User: The target is an HPr domain-containing protein from Paenibacillus, possibly just one domain of it.

Target sequence: MKSHEFVIHSEVSRDDLIAVFQKATHFTSDIQIYFDHHFIEHAVDAKSLVGVMLVPVDSGTKIRIEAKGDDEEEALSFIIQLLEACK

Starting nanobody, numbered sequentially along the chain: QVQLVESGGGLVQAGGSLRLSCAASGSISKINSMGWYRQAPGKERELVAAITSGGYAIYADSVKGRFTISRDNAKNTVYLQMNSLKPEDTAVYYCNFLNFESSGSELGVSSYWGKGTPVTVSS

Expert: Every structure described here, and every gain, loss or tie, is a computational estimate rather than a measurement.

User: What happens with L98F, S105P and L107T, all in the binder's CDR3?

Expert: The design scores below the starting nanobody, which remains the reference. Leu107 lay against the target's helix at Leu76, Ser77 and Ile80. The smaller, polar Thr107 leaves that patch, though it still hydrogen-bonds to target Ser3 and His4. Phe98 extends from target Gln81 to Ser77 and Ile80, while binder Phe100 loses Ile80. Pro105 keeps the backbone bond to Ser3. Poorer nonpolar coverage of the helix may be the cost.

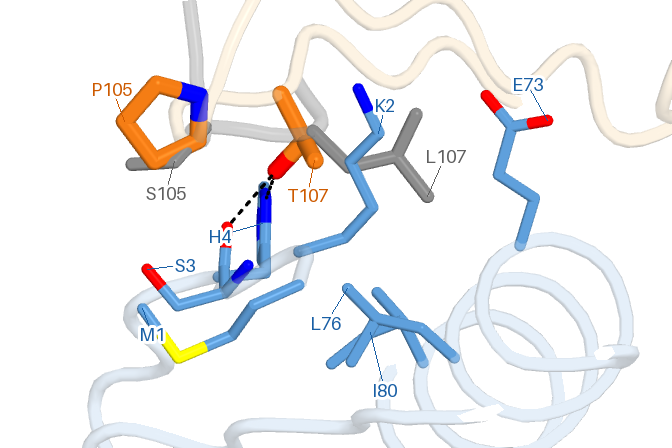
L107T and S105P near target Lys2, Ser3, His4 and Leu76, with old side chains gray, new ones orange and target residues blue. Throughout, dashed lines are the polar contacts of just the one model drawn; only those that persist from model to model count as bonds in the text.

User: How about I31Y in CDR1, with L98A and S102D?

Expert: It ranks far worse, and no reliable complex is predicted. In the reference, Ile31 touches target Glu73, Leu98 touches Gln81, and Ser102 hydrogen-bonds to Lys2 and Glu73. Aspartate might repel Glu73, but its effect cannot be separated from the others.

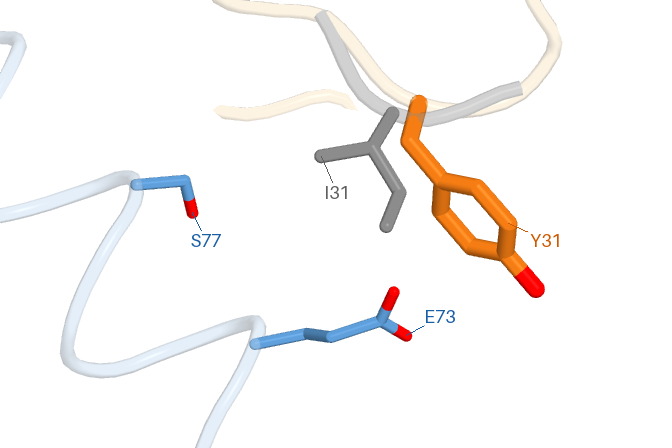
I31Y overlaid on the reference pose, near target Glu73 and Ser77.

User: And S33Y, L98H and V109L?

Expert: This design is far inferior by the score, and its placement is uncertain. Ser33 hydrogen-bonded to target Gln81, Leu98 rested against that same residue, and Val109 met Ile80. Bulkier side chains could crowd this stretch of helix.

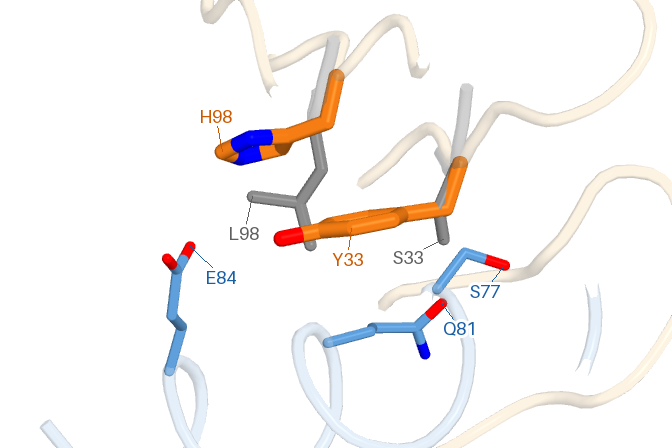
S33Y and L98H beside target Ser77, Gln81 and Glu84.

User: What of I58V in CDR2, with G104S and L107T?

Expert: They underperform badly in silico, leaving no dependable pose. Ile58 covered target Phe78 and Leu82, and Gly104 bonded to Lys2 through its backbone. Trimming both Ile58 and Leu107 removes nonpolar surface, while serine may restrict the loop at 104.

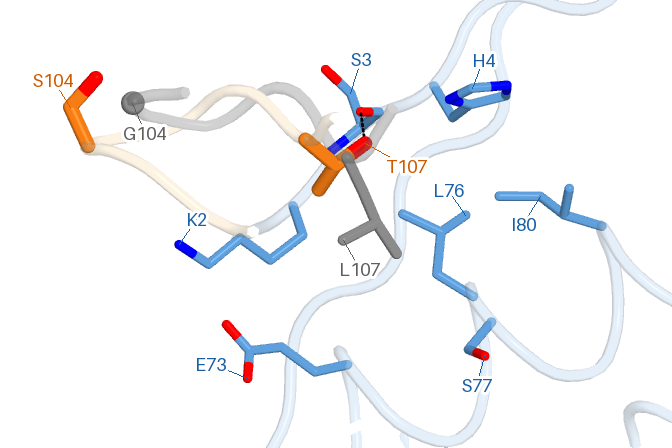
L107T and G104S near target Lys2, Ser3, His4 and Leu76.

User: Suppose the substitutions are F100N, S102E and L107I?

Expert: The result scores far below the reference, with the docking unresolved. Phe100 shared target Ser77 and Ile80 with Leu107. Asparagine offers little nonpolar surface there, and Glu102 could bring negative charge close to target Glu73.

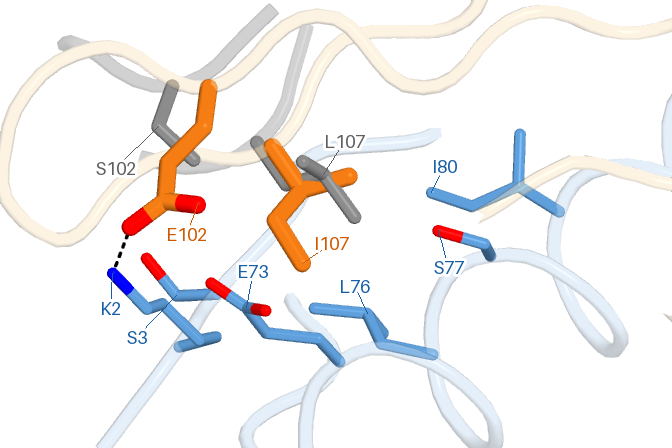
L107I and S102E near target Lys2, Glu73, Leu76 and Ile80.

User: What do A50P and Y56I in CDR2 do alongside L107N?

Expert: The design ranks much worse and has no trustworthy placement. Ala50 touched target Gln81, and Tyr56 touched Phe27. Proline might distort the binder's strand, and polar Asn107 seems a poor partner for target Leu76 and Ile80.

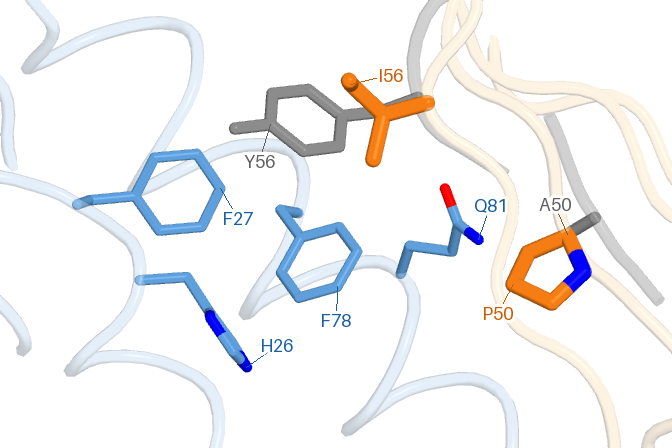
Y56I and A50P overlaid on the reference pose, near target Phe27, Phe78 and Gln81.

User: How do F100Y, S102Y and S105Q fare?

Expert: By the score they are greatly inferior, and the prediction settles on no clear complex. Tyr100 adds only a hydroxyl, but Tyr102 puts a large ring where a small serine linked target Lys2 and Glu73. Crowding is possible, though no new contacts are available to show it.

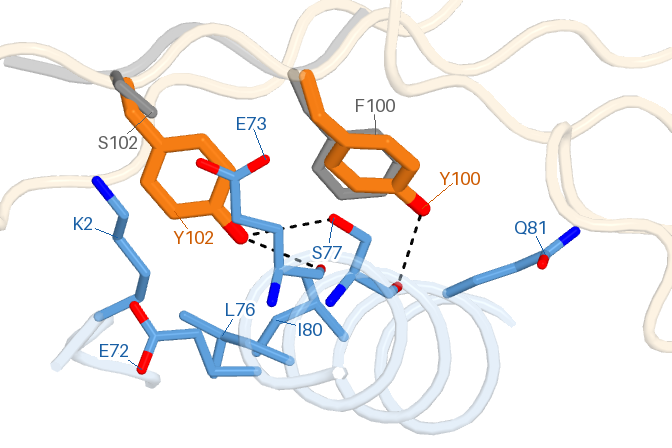
S102Y and F100Y near target Lys2, Glu73, Ser77 and Ile80.

User: What about S33L, F100L and G104F?

Expert: This one scores far below the reference, and docks elsewhere. Leu33 trades the hydrogen bond with target Gln81 for contact with Val50 and Met53. Leu100 leaves Ser77 and Ile80 for target Phe35, His37, His42 and Leu54, and Phe104 leaves Lys2 for Ile40. The added hydrophobic groups may favor this other surface.

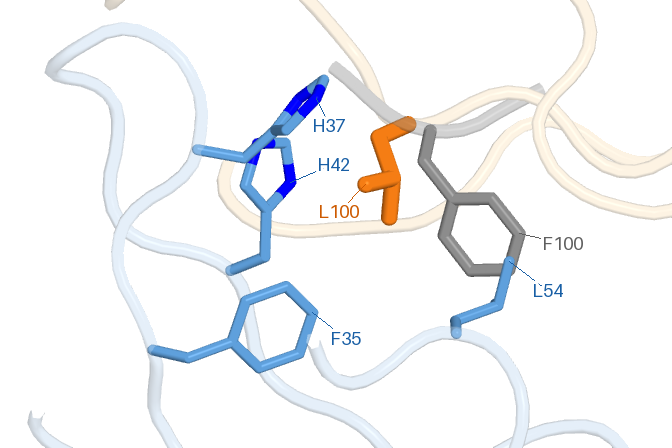
F100L near target Phe35, His37, His42 and Leu54, with the reference binder overlaid on this design's pose.

User: And S102Y, L107I and G108N?

Expert: The design heavily underperforms in silico, without a credible pose. Gly108 only grazed target His4, but its flexibility may help neighboring Leu107 reach both the target's strand and its helix. Isoleucine branches closer to the backbone and could fit differently.

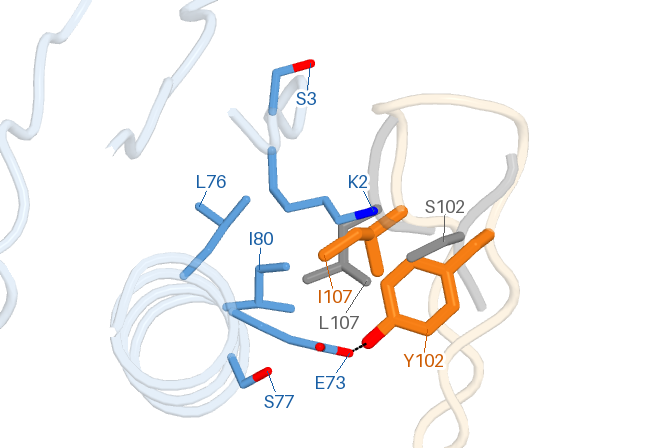
L107I and S102Y near target Lys2, Ser3, Glu73 and Leu76.

User: What comes of S33L, A50R and S102H?

Expert: They rank far worse, and the binding mode is undetermined. Leucine cannot make Ser33's side-chain hydrogen bond to target Gln81, and arginine is much longer than Ala50, which touched that residue too. His102 also enlarges the serine beside target Lys2 and Glu73.

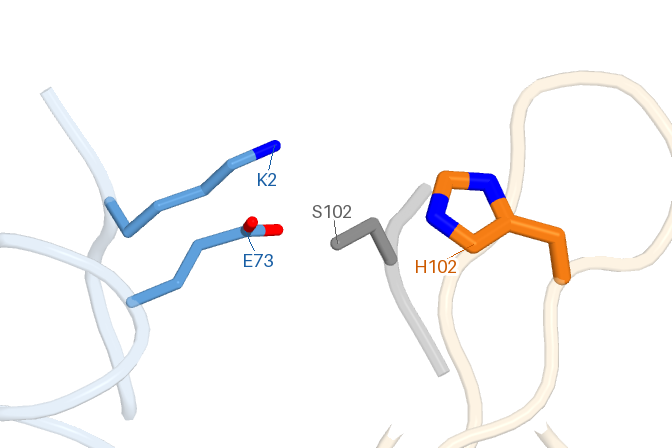
S102H overlaid on the reference pose, beside target Lys2 and Glu73.

User: What if the design carries S33A, A50D and F100S?

Expert: It is markedly inferior by the score, with no firm pose to inspect. Ala33 lacks the hydroxyl that bonded to target Gln81, Asp50 may bury a charge nearby, and Ser100 removes the ring that covered Ser77 and Ile80.

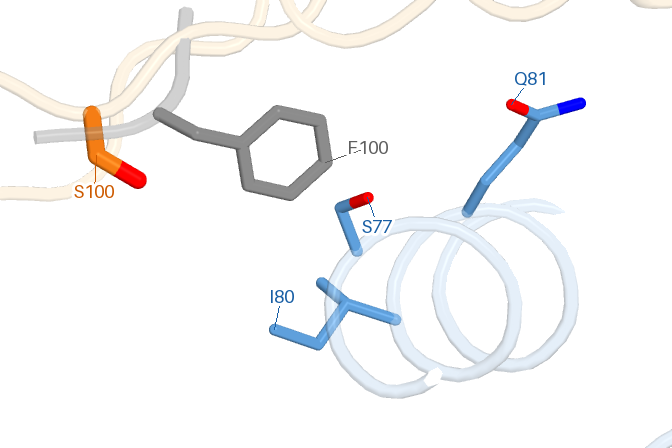
F100S overlaid on the reference pose, near target Ser77, Ile80 and Gln81.

User: How does F100G do with S105D and L107F?

Expert: That design scores below the reference. Gly100 has no lasting contact with the target. Phe107 keeps leucine's helix contacts and backbone bonds and also reaches target Lys2 and Glu73, while Asp105 holds Ser3 and adds Met1. These additions apparently do not make up for the missing side chain at 100.

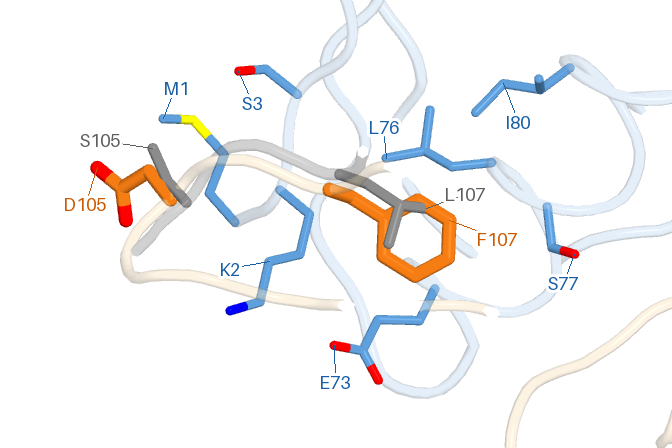
L107F and S105D near target Met1, Ser3, Glu73 and Leu76.

User: And F100T, E106Y and L107T?

Expert: They rank much worse. On the target's helix, Thr100 retains only Ser77 and Thr107 only Leu76, so both release Ile80. Binder Ser102 also loses its bond to Lys2. Where Glu106 merely brushed target Ser3, Tyr106 rests against it and hydrogen-bonds to His4, and new bonds form to Glu74 and Gln81. Those polar gains seem not to offset the lost packing.

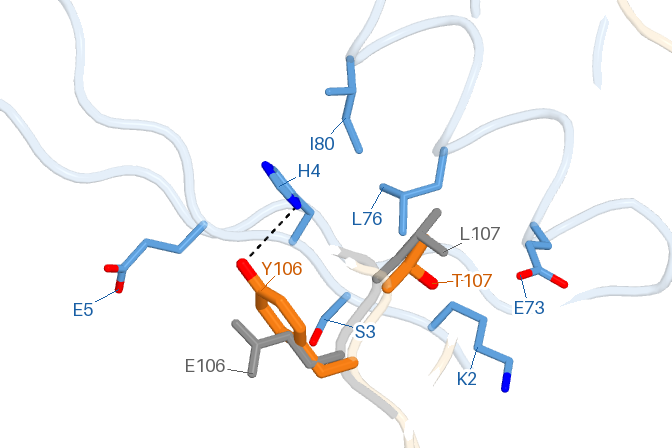
L107T and E106Y near target Ser3, His4, Leu76 and Ile80.

User: What is the effect of L98Y, S102G and G108A?

Expert: In silico the design underperforms by a wide margin, and its position on the target is unclear. Tyr98 adds bulk by target Gln81, Gly102 removes the hydroxyl that served Lys2 and Glu73, and Ala108 may stiffen the loop. Any of these could contribute.

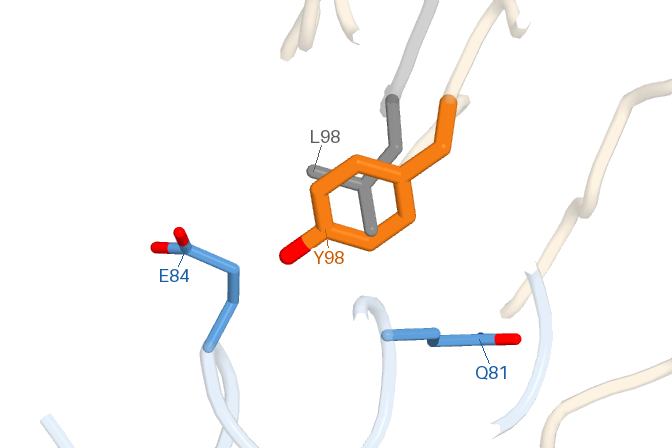
L98Y beside target Gln81 and Glu84.

User: What about S102P, L107I and G108S?

Expert: The outcome is far inferior by the score. Pro102 only skims target Lys2 and Glu73, without serine's hydrogen bonds. Ile107 keeps its backbone bonds and Leu76, and gains Lys2, but gives up Ser77 and Ile80. Ser108 makes no persistent contact. The loop appears to hold the target's strand while loosening on the helix.

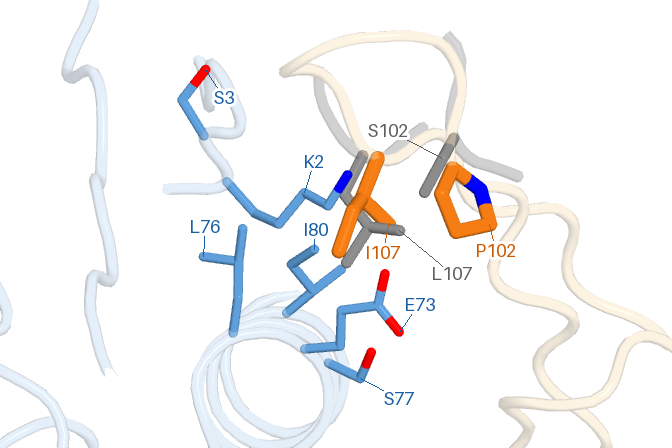
L107I and S102P near target Lys2, Glu73, Ser77 and Ile80.

User: How do I31G, Y56L and S105L compare?

Expert: This design outperforms the reference in silico and replaces it. Tyr56 met only target Phe27, whereas Leu56 also reaches Glu74 and Phe78, plausibly fitting better against the two aromatic rings. Leu105 keeps the backbone bond to Ser3 and adds Met1. Gly31 gives up the contact with Glu73, and Leu98 loses Gln81. In the framework, Tyr37 gains a bond to the backbone of target Glu84, though binder Glu44 nears the like-charged target Glu11. No substitution can be credited alone.

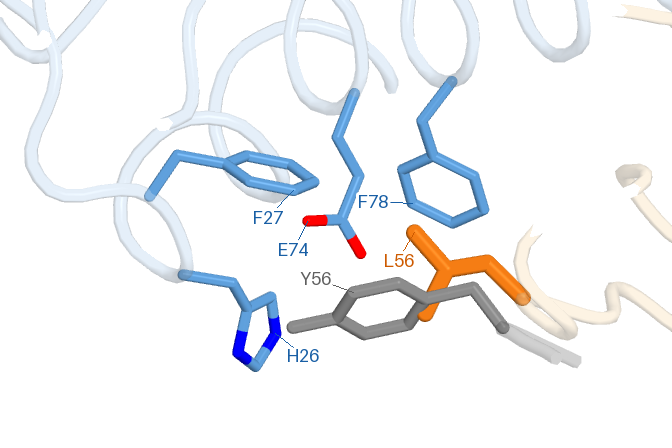
Y56L near target His26, Phe27, Glu74 and Phe78.

User: On that background, what do T52S, F100V and L105Q do?

Expert: The design ranks far better and becomes the reference, with a shifted pose. Thr52 made a backbone hydrogen bond with target Gln81; Ser52 instead bonds to Glu74 and nestles against Phe78. Val100 sits by target Lys2 and Glu73, where Phe100 covered Ser77 and Ile80. Gln105 lets go of Met1 and Ser3, and Tyr37 loses Glu84. Meanwhile, CDR1 gains backbone hydrogen bonds, from Gly31 to target Glu73 and from Asn32 and Ser33 to Ser77. The smaller side chains at 52 and 100 may together let the binder settle along the helix.

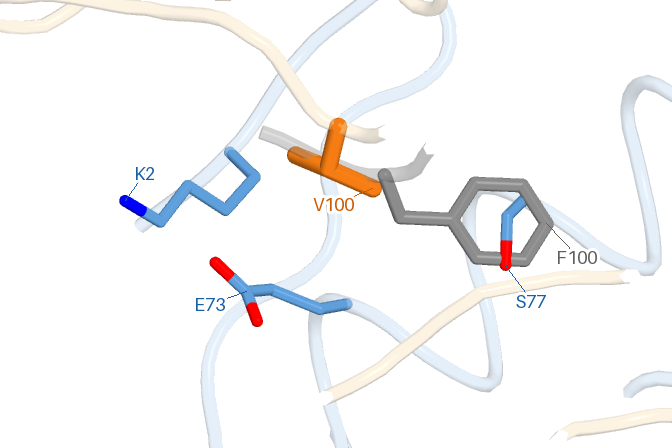
F100V near target Lys2, Glu73 and Ser77, with the preceding reference overlaid on this design's pose.

User: Which design is best overall, and what does this target want from a binder?

Expert: The best carries I31G, T52S, Y56L, F100V and S105Q. It scores far above the start, with a confidently predicted interface.

Final sequence: QVQLVESGGGLVQAGGSLRLSCAASGSISKGNSMGWYRQAPGKERELVAAISSGGLAIYADSVKGRFTISRDNAKNTVYLQMNSLKPEDTAVYYCNFLNVESSGQELGVSSYWGKGTPVTVSS

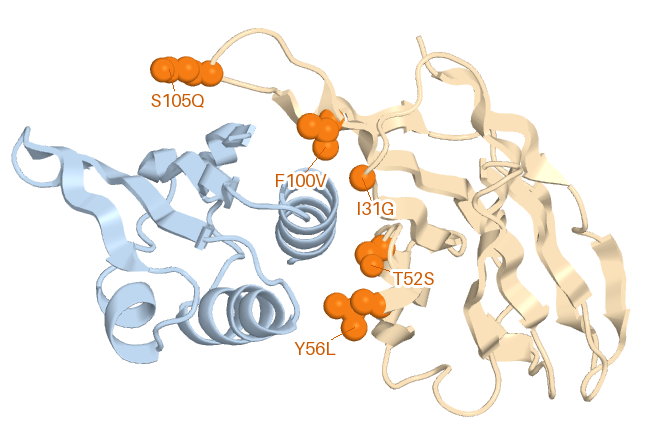
The final complex, with the target pale blue, the binder pale orange and side chains that differ from the start as orange spheres.

The predictions favor a binder lying along the target's helix from Glu73 to Ala85. Small residues suit its polar groups: Gly31 and its CDR1 neighbors offer backbone bonds to Glu73 and Ser77, Ser33 bonds to Gln81, and Ser52 and Gly54 bond to Glu74. Ala50 stays compact beside Gln81.

Aliphatic side chains suit the nonpolar patches. Binder Leu56 and Ile58 cover target Phe27, Phe78 and Leu82, while Leu98 and Val109 cover Ile80. Val100 and Leu107 meet target Lys2. From the framework, Tyr37 bonds to target Gln81, Leu47 touches Ala85, and Glu44 forms a salt bridge with Lys87.

The predictions disfavor designs that uncover Ile80 or put bulk or charge at binder positions 33 and 50. Every design replacing Ser102 or Leu107 also ranks worse, although those were compared in the earlier pose. Since substitutions always come in groups, these preferences remain inferences.